User: How can a binder cover the greasy side chains on a helical surface while accommodating the charged ones beside them? My target is the bacterial T6SS transcription factor RovC-like DNA binding domain-containing protein.

Target: MPNLPLDPDVADEAPTGPELTAYDQEHLVTYLRLLDANAEGADWEEVARIVLHIDPSREPERARCAFDSHLARAKWMTASGYRNLLRPGNTN

Starting 64-residue minibinder: SNREPFKIWLYQNPSILRKHLKIIREQGLLGDEIDLSGYSEKERFLIIPIIALVLSGEIDLDYQ

The two are predicted to dock like this:
């Protein structure tokens, strides 16, 4: 079984379904860092490079897609998605 | 657990963990109906998974 790293690699696109996934739970720190950087007005290109480990000068479309989708997912989790985490039997 | 990285991060950031555990204790956020309307986006993002870790017994509510 692979280690669950503190700073795991990210998918090109975050989950979009209505349920909290294992991927989401493994990336809570990533989402937190995105929300933190977004609240501070950080440049999306710097955030993609530092937080997501995708270089926008080399892979601009991949960096944009990963940034947009993961930030949107983090905001969804804050607004509604986390309720599933506290309900028995509804963690997947 | 799938939240093990987040738990490790919390213990590496104990002032954040203590702050949110204090909020949970003082505001009684372990009940059935949790009202987070007065909290920032970041605080709401942190409070819920910390509550989940407390309820599962993975973090002690009285951590110091």
């Amino acid at each position: 079984m692979p280690n669950l790293p503190l700073d795991p690699d990210v998918a090109d696109e975050a989950p979009t379904g209505p349920e909290l996934t294992a991927y989401d739970q493994e990336h809570l720190v990533t989402y937190l860092r995105l929300l933190d950087a977004n609240a501070e007005g950080a440049d999306w290109e710097e955030v993609a490079r530092i937080v997501l480990h995708i270089d926008p000068s080399r892979e601009p479309e991949r960096a944009r897609c990963a940034f947009d989708s993961h930030l949107a997912r983090a905001k969804w989790m804050t607004a509604s998605g986390y309720r599933n985490l506290l309900r028995p039997g509804n963690t997947n | 657990s799938n939240r093990e990285p987040f738990k490790i991060w919390l213990y590496q950031n104990p002032s954040i963990l203590r702050k949110h555990l204090k909020i949970i204790r003082e505001q009684g956020l372990l009940g059935d109906e949790i009202d987070l309307s007065g909290y920032s986006e970041k605080e709401r993002f942190l409070i819920i998974p910390i509550i989940a870790l407390v309820l599962s017994g993975e973090i002690d509510l009285d951590y110091q």

Model: All structures and binding effects here are computed predictions, not laboratory measurements. The binder starts out using mainly its first and third helices. Its Phe45 sits among target Leu28, Tyr31, Leu32, Leu35, Met77 and Tyr82, while its Glu41 and Lys42 form salt bridges with target Lys75 and Asp36. Each design is compared with its parent, the best so far.

User: Is it neutral to put serine in place of Trp9, asparagine in place of Arg44 and leucine in place of Phe45?

Model: No, it is predicted to be very detrimental. In the parent, Trp9 covers target Val29 and Leu32, Arg44 meets target Thr78, and Phe45 fills the hydrophobic pocket. The variant has no reliable placement, perhaps because all three side chains shrink.

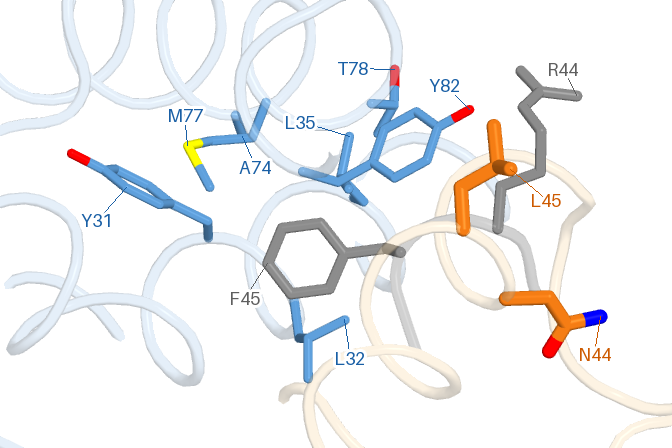
Leucine in place of Phe45 and asparagine in place of Arg44, with old side chains gray, new ones orange and target residues, including Leu32 and Thr78, blue. The close-ups each come from a single predicted structure, whose polar contacts are dashed; the text follows the consensus of the predictions, so the two can differ.

User: Does arginine in place of Glu41 outperform the parent?

Model: No, it is expected to underperform. Glu41 touches target Leu35 and Thr78 and pairs with Lys75; arginine keeps no lasting contact, and the binder sits differently. A positive charge probably suits that lysine poorly.

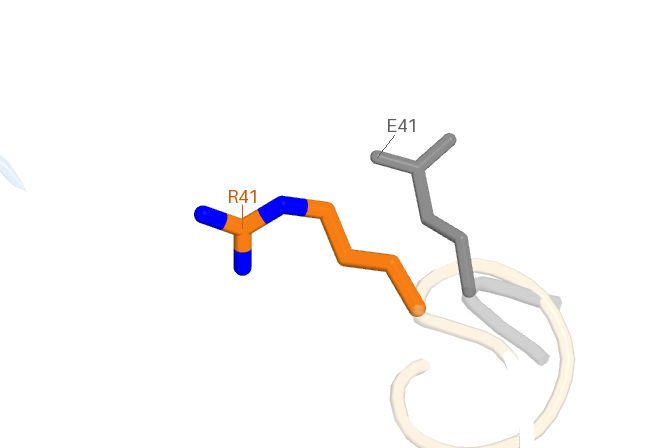
Arginine in place of Glu41, with the old binder laid onto the new pose and no target residue near enough to draw.

User: Is binding preserved with lysine in place of Arg3, leucine in place of Phe45 and arginine in place of Ile51?

Model: No, predicted binding is reduced. Lys3 loses target Leu28 and only grazes Gln25. Leu45 loses target Leu28 and Tyr82, while Arg51 still meets Leu86. Thinner packing may be responsible, though no swap is isolated.

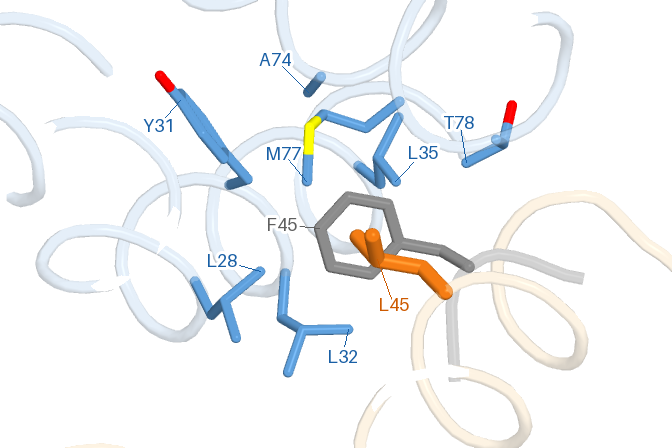
Leucine in place of Phe45, among target Leu28, Tyr31, Leu32 and Met77.

User: Does binding improve with arginine in place of Asn2, alanine in place of Pro5 and glutamate in place of Leu46?

Model: No, it is modelled as far worse. The original residues touch target Ala22 and Gln25, Pro5, and Leu32, respectively; the variant finds no convincing pose. A carboxylate against greasy Leu32 is one plausible cost.

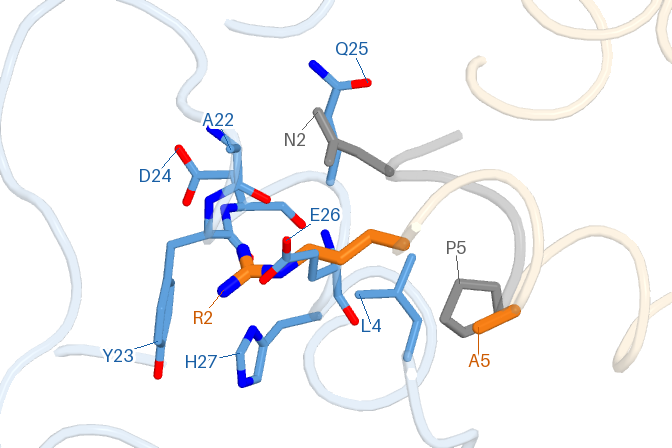
Arginine in place of Asn2 and alanine in place of Pro5, laid onto the earlier pose near target Ala22 and Gln25.

User: With leucine in place of Gln12 and tryptophan in place of Ala52, how well does it bind?

Model: Much less well, the prediction suggests. Gln12 only brushes target Leu6, while Ala52 rests against target Leu85. The variant cannot be placed confidently, possibly because tryptophan needs too much room.

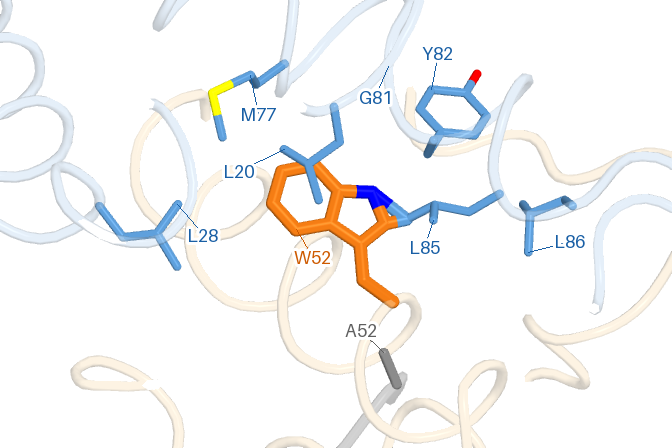
Tryptophan in place of Ala52, near target Tyr82, Leu85 and Leu86.

User: Is lysine in place of Arg25 beneficial, detrimental or neutral?

Model: Neutral, as computed. Neither residue at this second-helix position holds onto the target, and the charge is unchanged. The starting design remains the parent.

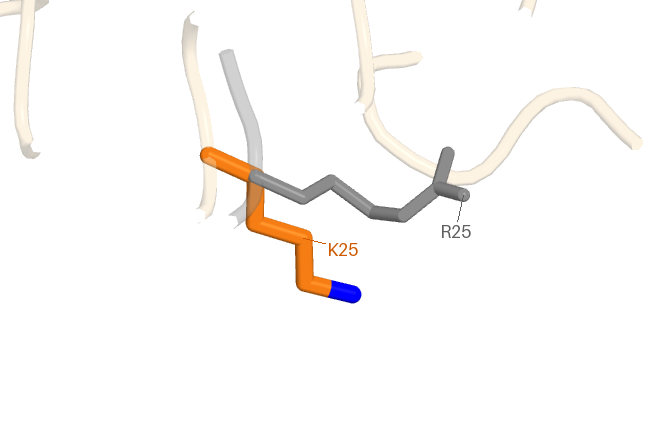
Lysine in place of Arg25, with no target residue near enough to draw.

User: Are methionine in place of Phe6 and glutamine in place of Arg44 neutral together?

Model: No, they are predicted to be detrimental. They keep their respective target partners, Leu28 and Thr78, but binder Arg3 loses target Gln25, binder Ile8 loses target Leu6, and Glu41's salt bridge opens. The cost may be indirect.

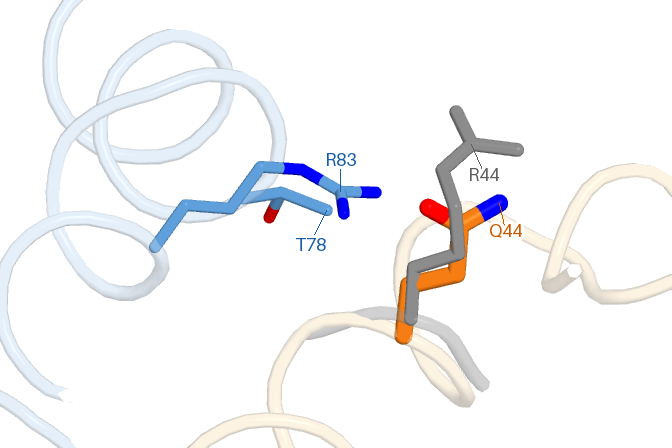
Glutamine in place of Arg44, beside target Thr78 and Arg83.

User: Does a design with valine in place of Phe6, alanine in place of Glu41 and glutamine in place of Phe45 beat the parent?

Model: No, its computed binding falls far short. The original residues span target Leu28, Lys75 and the pocket, and no dependable pose survives their replacement. Polar glutamine probably fits that greasy pocket badly.

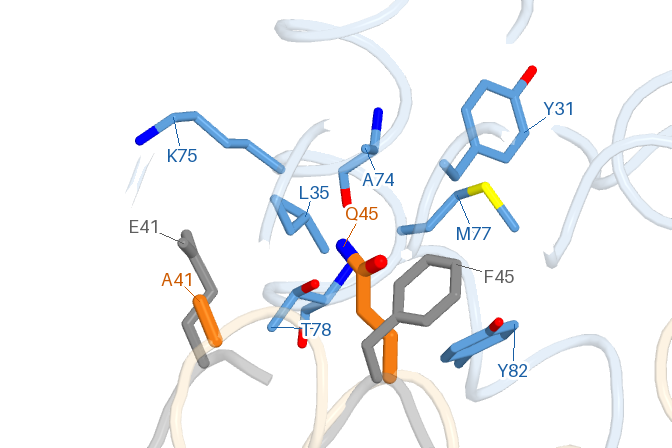
Glutamine in place of Phe45 and alanine in place of Glu41, laid onto the earlier pose near target Leu35, Lys75 and Met77.

User: Is binding preserved with lysine in place of Ile51 and phenylalanine in place of Tyr63?

Model: Preserved and improved in the prediction, so both carry forward. Position 51 gives up target Leu86, and loop position 63 has no stable contact either way. Target Tyr82 trades binder Phe45 and Pro49 for Leu36, and target Leu85 trades Ala52 for Ile48. These contacts don't clearly explain the gain.

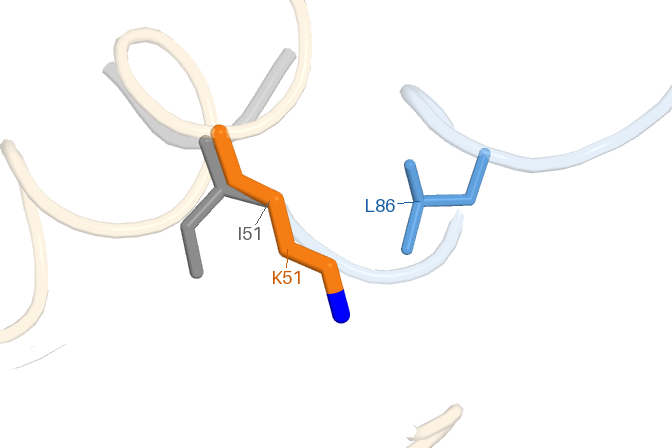
Lysine in place of Ile51, beside target Leu86.

User: Do serine in place of Glu4 and valine in place of Leu46 improve binding?

Model: No, modelled binding is far worse. Position 4 has little contact to lose. Val46 still reaches target Leu32, but the binder shifts and its N-terminal end leaves target Ala22 and Gln25. Shorter, beta-branched valine may seat the third helix differently.

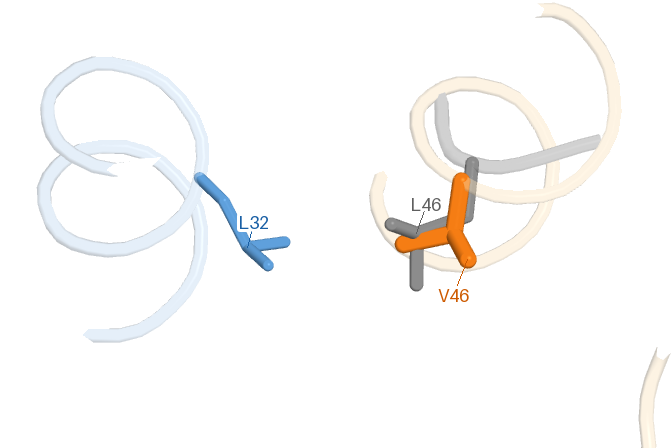
Valine in place of Leu46, beside target Leu32.

User: How does it bind with lysine in place of Arg3, glutamine in place of Phe6 and serine in place of Arg44?

Model: It is expected to bind much less well. The parent's residues meet target Gln25, Leu28 and Thr78, respectively, whereas the variant's placement is uncertain. Removing the ring over Leu28 may contribute.

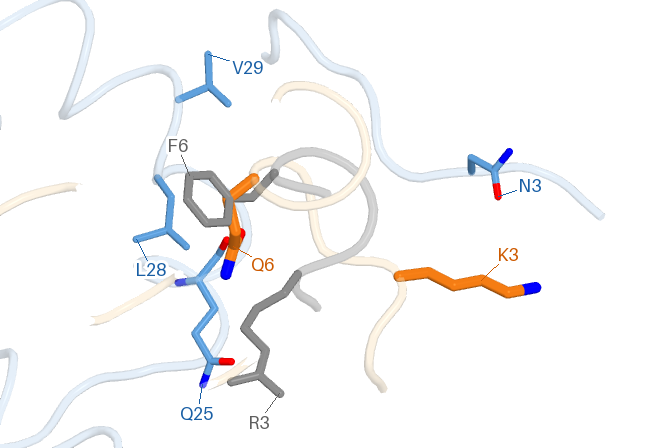
Lysine in place of Arg3 and glutamine in place of Phe6, laid onto the earlier pose near target Gln25 and Leu28.

User: Which label fits glutamine in place of Arg44 alone: beneficial, detrimental or neutral?

Model: Detrimental, by prediction. Arginine lies against target Thr78; glutamine hardly reaches it, and the binder shifts. With this swap isolated, arginine's length or charge appears useful.

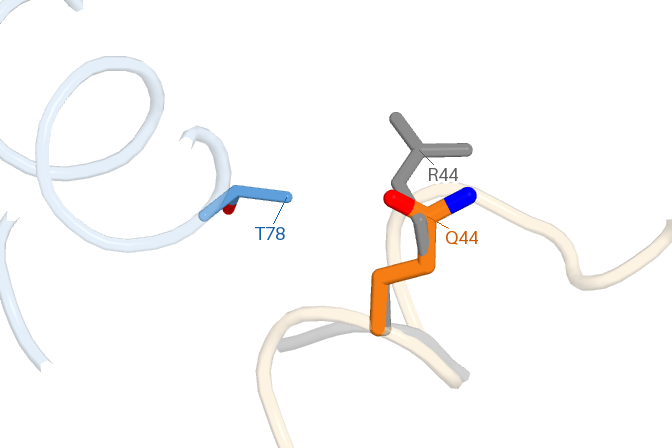
Glutamine in place of Arg44, beside target Thr78.

User: Is phenylalanine in place of Arg3 neutral?

Model: No, it is predicted to be beneficial, and it joins the parent. Arginine here touches only target Gln25, while the ring also reaches Leu28 and Leu85, plausibly burying more hydrophobic surface. Binder Phe45 also regains a backbone hydrogen bond to target Tyr82.

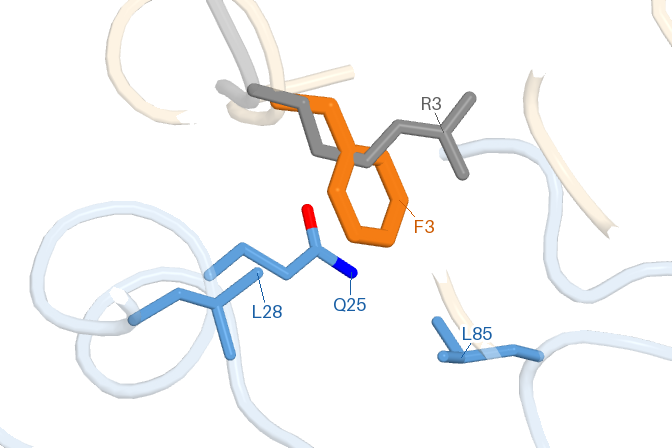
Phenylalanine in place of Arg3, near target Gln25, Leu28 and Leu85.

User: Does tryptophan in place of Phe45 outperform this parent?

Model: No, it underperforms badly in the modelling. Phenylalanine nestles between target helices, against Leu32, Met77 and their neighbours; tryptophan yields no trustworthy pose. The pocket probably cannot accommodate the larger ring system.

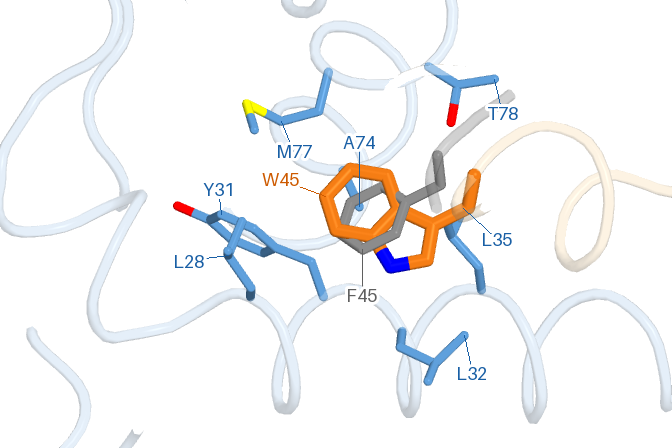
Tryptophan in place of Phe45, among target Tyr31, Leu32, Leu35 and Met77.

User: Is binding preserved with asparagine in place of Pro49?

Model: Preserved and improved, as computed, so the swap stays. Position 49 moves its contact from target Tyr82 to Leu28, and binder Ile48 gains target Thr78, although Glu41's salt bridge gives way to simple packing. Restoring the backbone NH that proline lacks may relax the third helix.

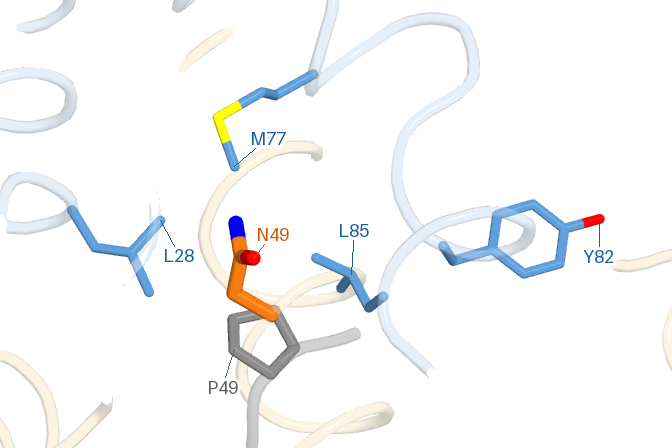
Asparagine in place of Pro49, near target Leu28 and Tyr82.

User: Do valine in place of Trp9 and phenylalanine in place of Lys42 improve binding?

Model: No, predicted binding is far worse. Val9 keeps target Val29 and gains Leu6 but loses Leu32. Phe42 still touches target Leu32 and Asp36 but cannot form the salt bridge. Either loss could matter.

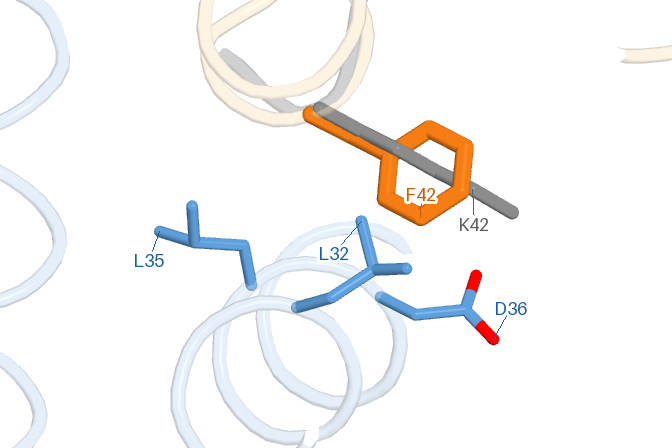
Phenylalanine in place of Lys42, near target Leu32, Leu35 and Asp36.

User: With tyrosine in place of Phe3, lysine in place of Pro14 and valine in place of Lys51, how well does it bind?

Model: Probably better, according to the prediction, and all three are kept. Tyr3 retains packing against target Gln25 and Leu28 and adds a hydrogen bond to Gln25. Positions 14 and 51 have little or no contact before or after. The new bond may help, but its share isn't isolated.

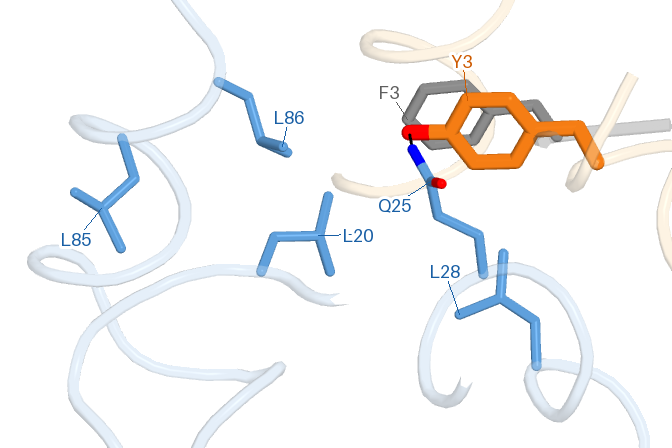
Tyrosine in place of Phe3, near target Gln25, Leu28 and Leu85.

User: Which design is best overall?

Model: That one, with predicted binding far better than the start: SNYEPFKIWLYQNKSILRKHLKIIREQGLLGDEIDLSGYSEKERFLIINIVALVLSGEIDLDFQ

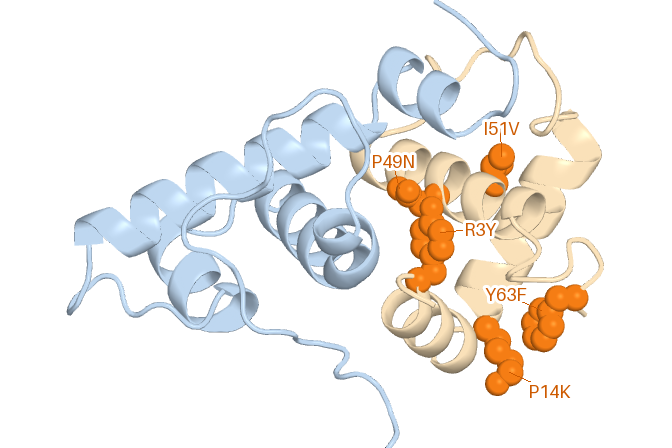
The final complex, with the target pale blue, the binder pale orange and side chains that differ from the start as orange spheres.

User: What does this target want from a binder?

Model: The predictions favor phenylalanine at binder position 45, with Phe6, Trp9 and Leu46 covering target Leu28, Val29 and Leu32. They favor an aromatic ring at position 3, and asparagine over proline at 49, where it finally hydrogen-bonds to target Tyr82. At the rim, they favor Lys42 paired with target Asp36, Glu41 near target Lys75, and arginine over glutamine at 44, although Arg44 is not among the final contacts.

They disfavor tryptophan at 45 and arginine at 41. Less certainly, because these swaps come in groups, they argue against smaller or polar residues at 6, 9, 45 and 46, losing the charge at 42, and bulk at 52.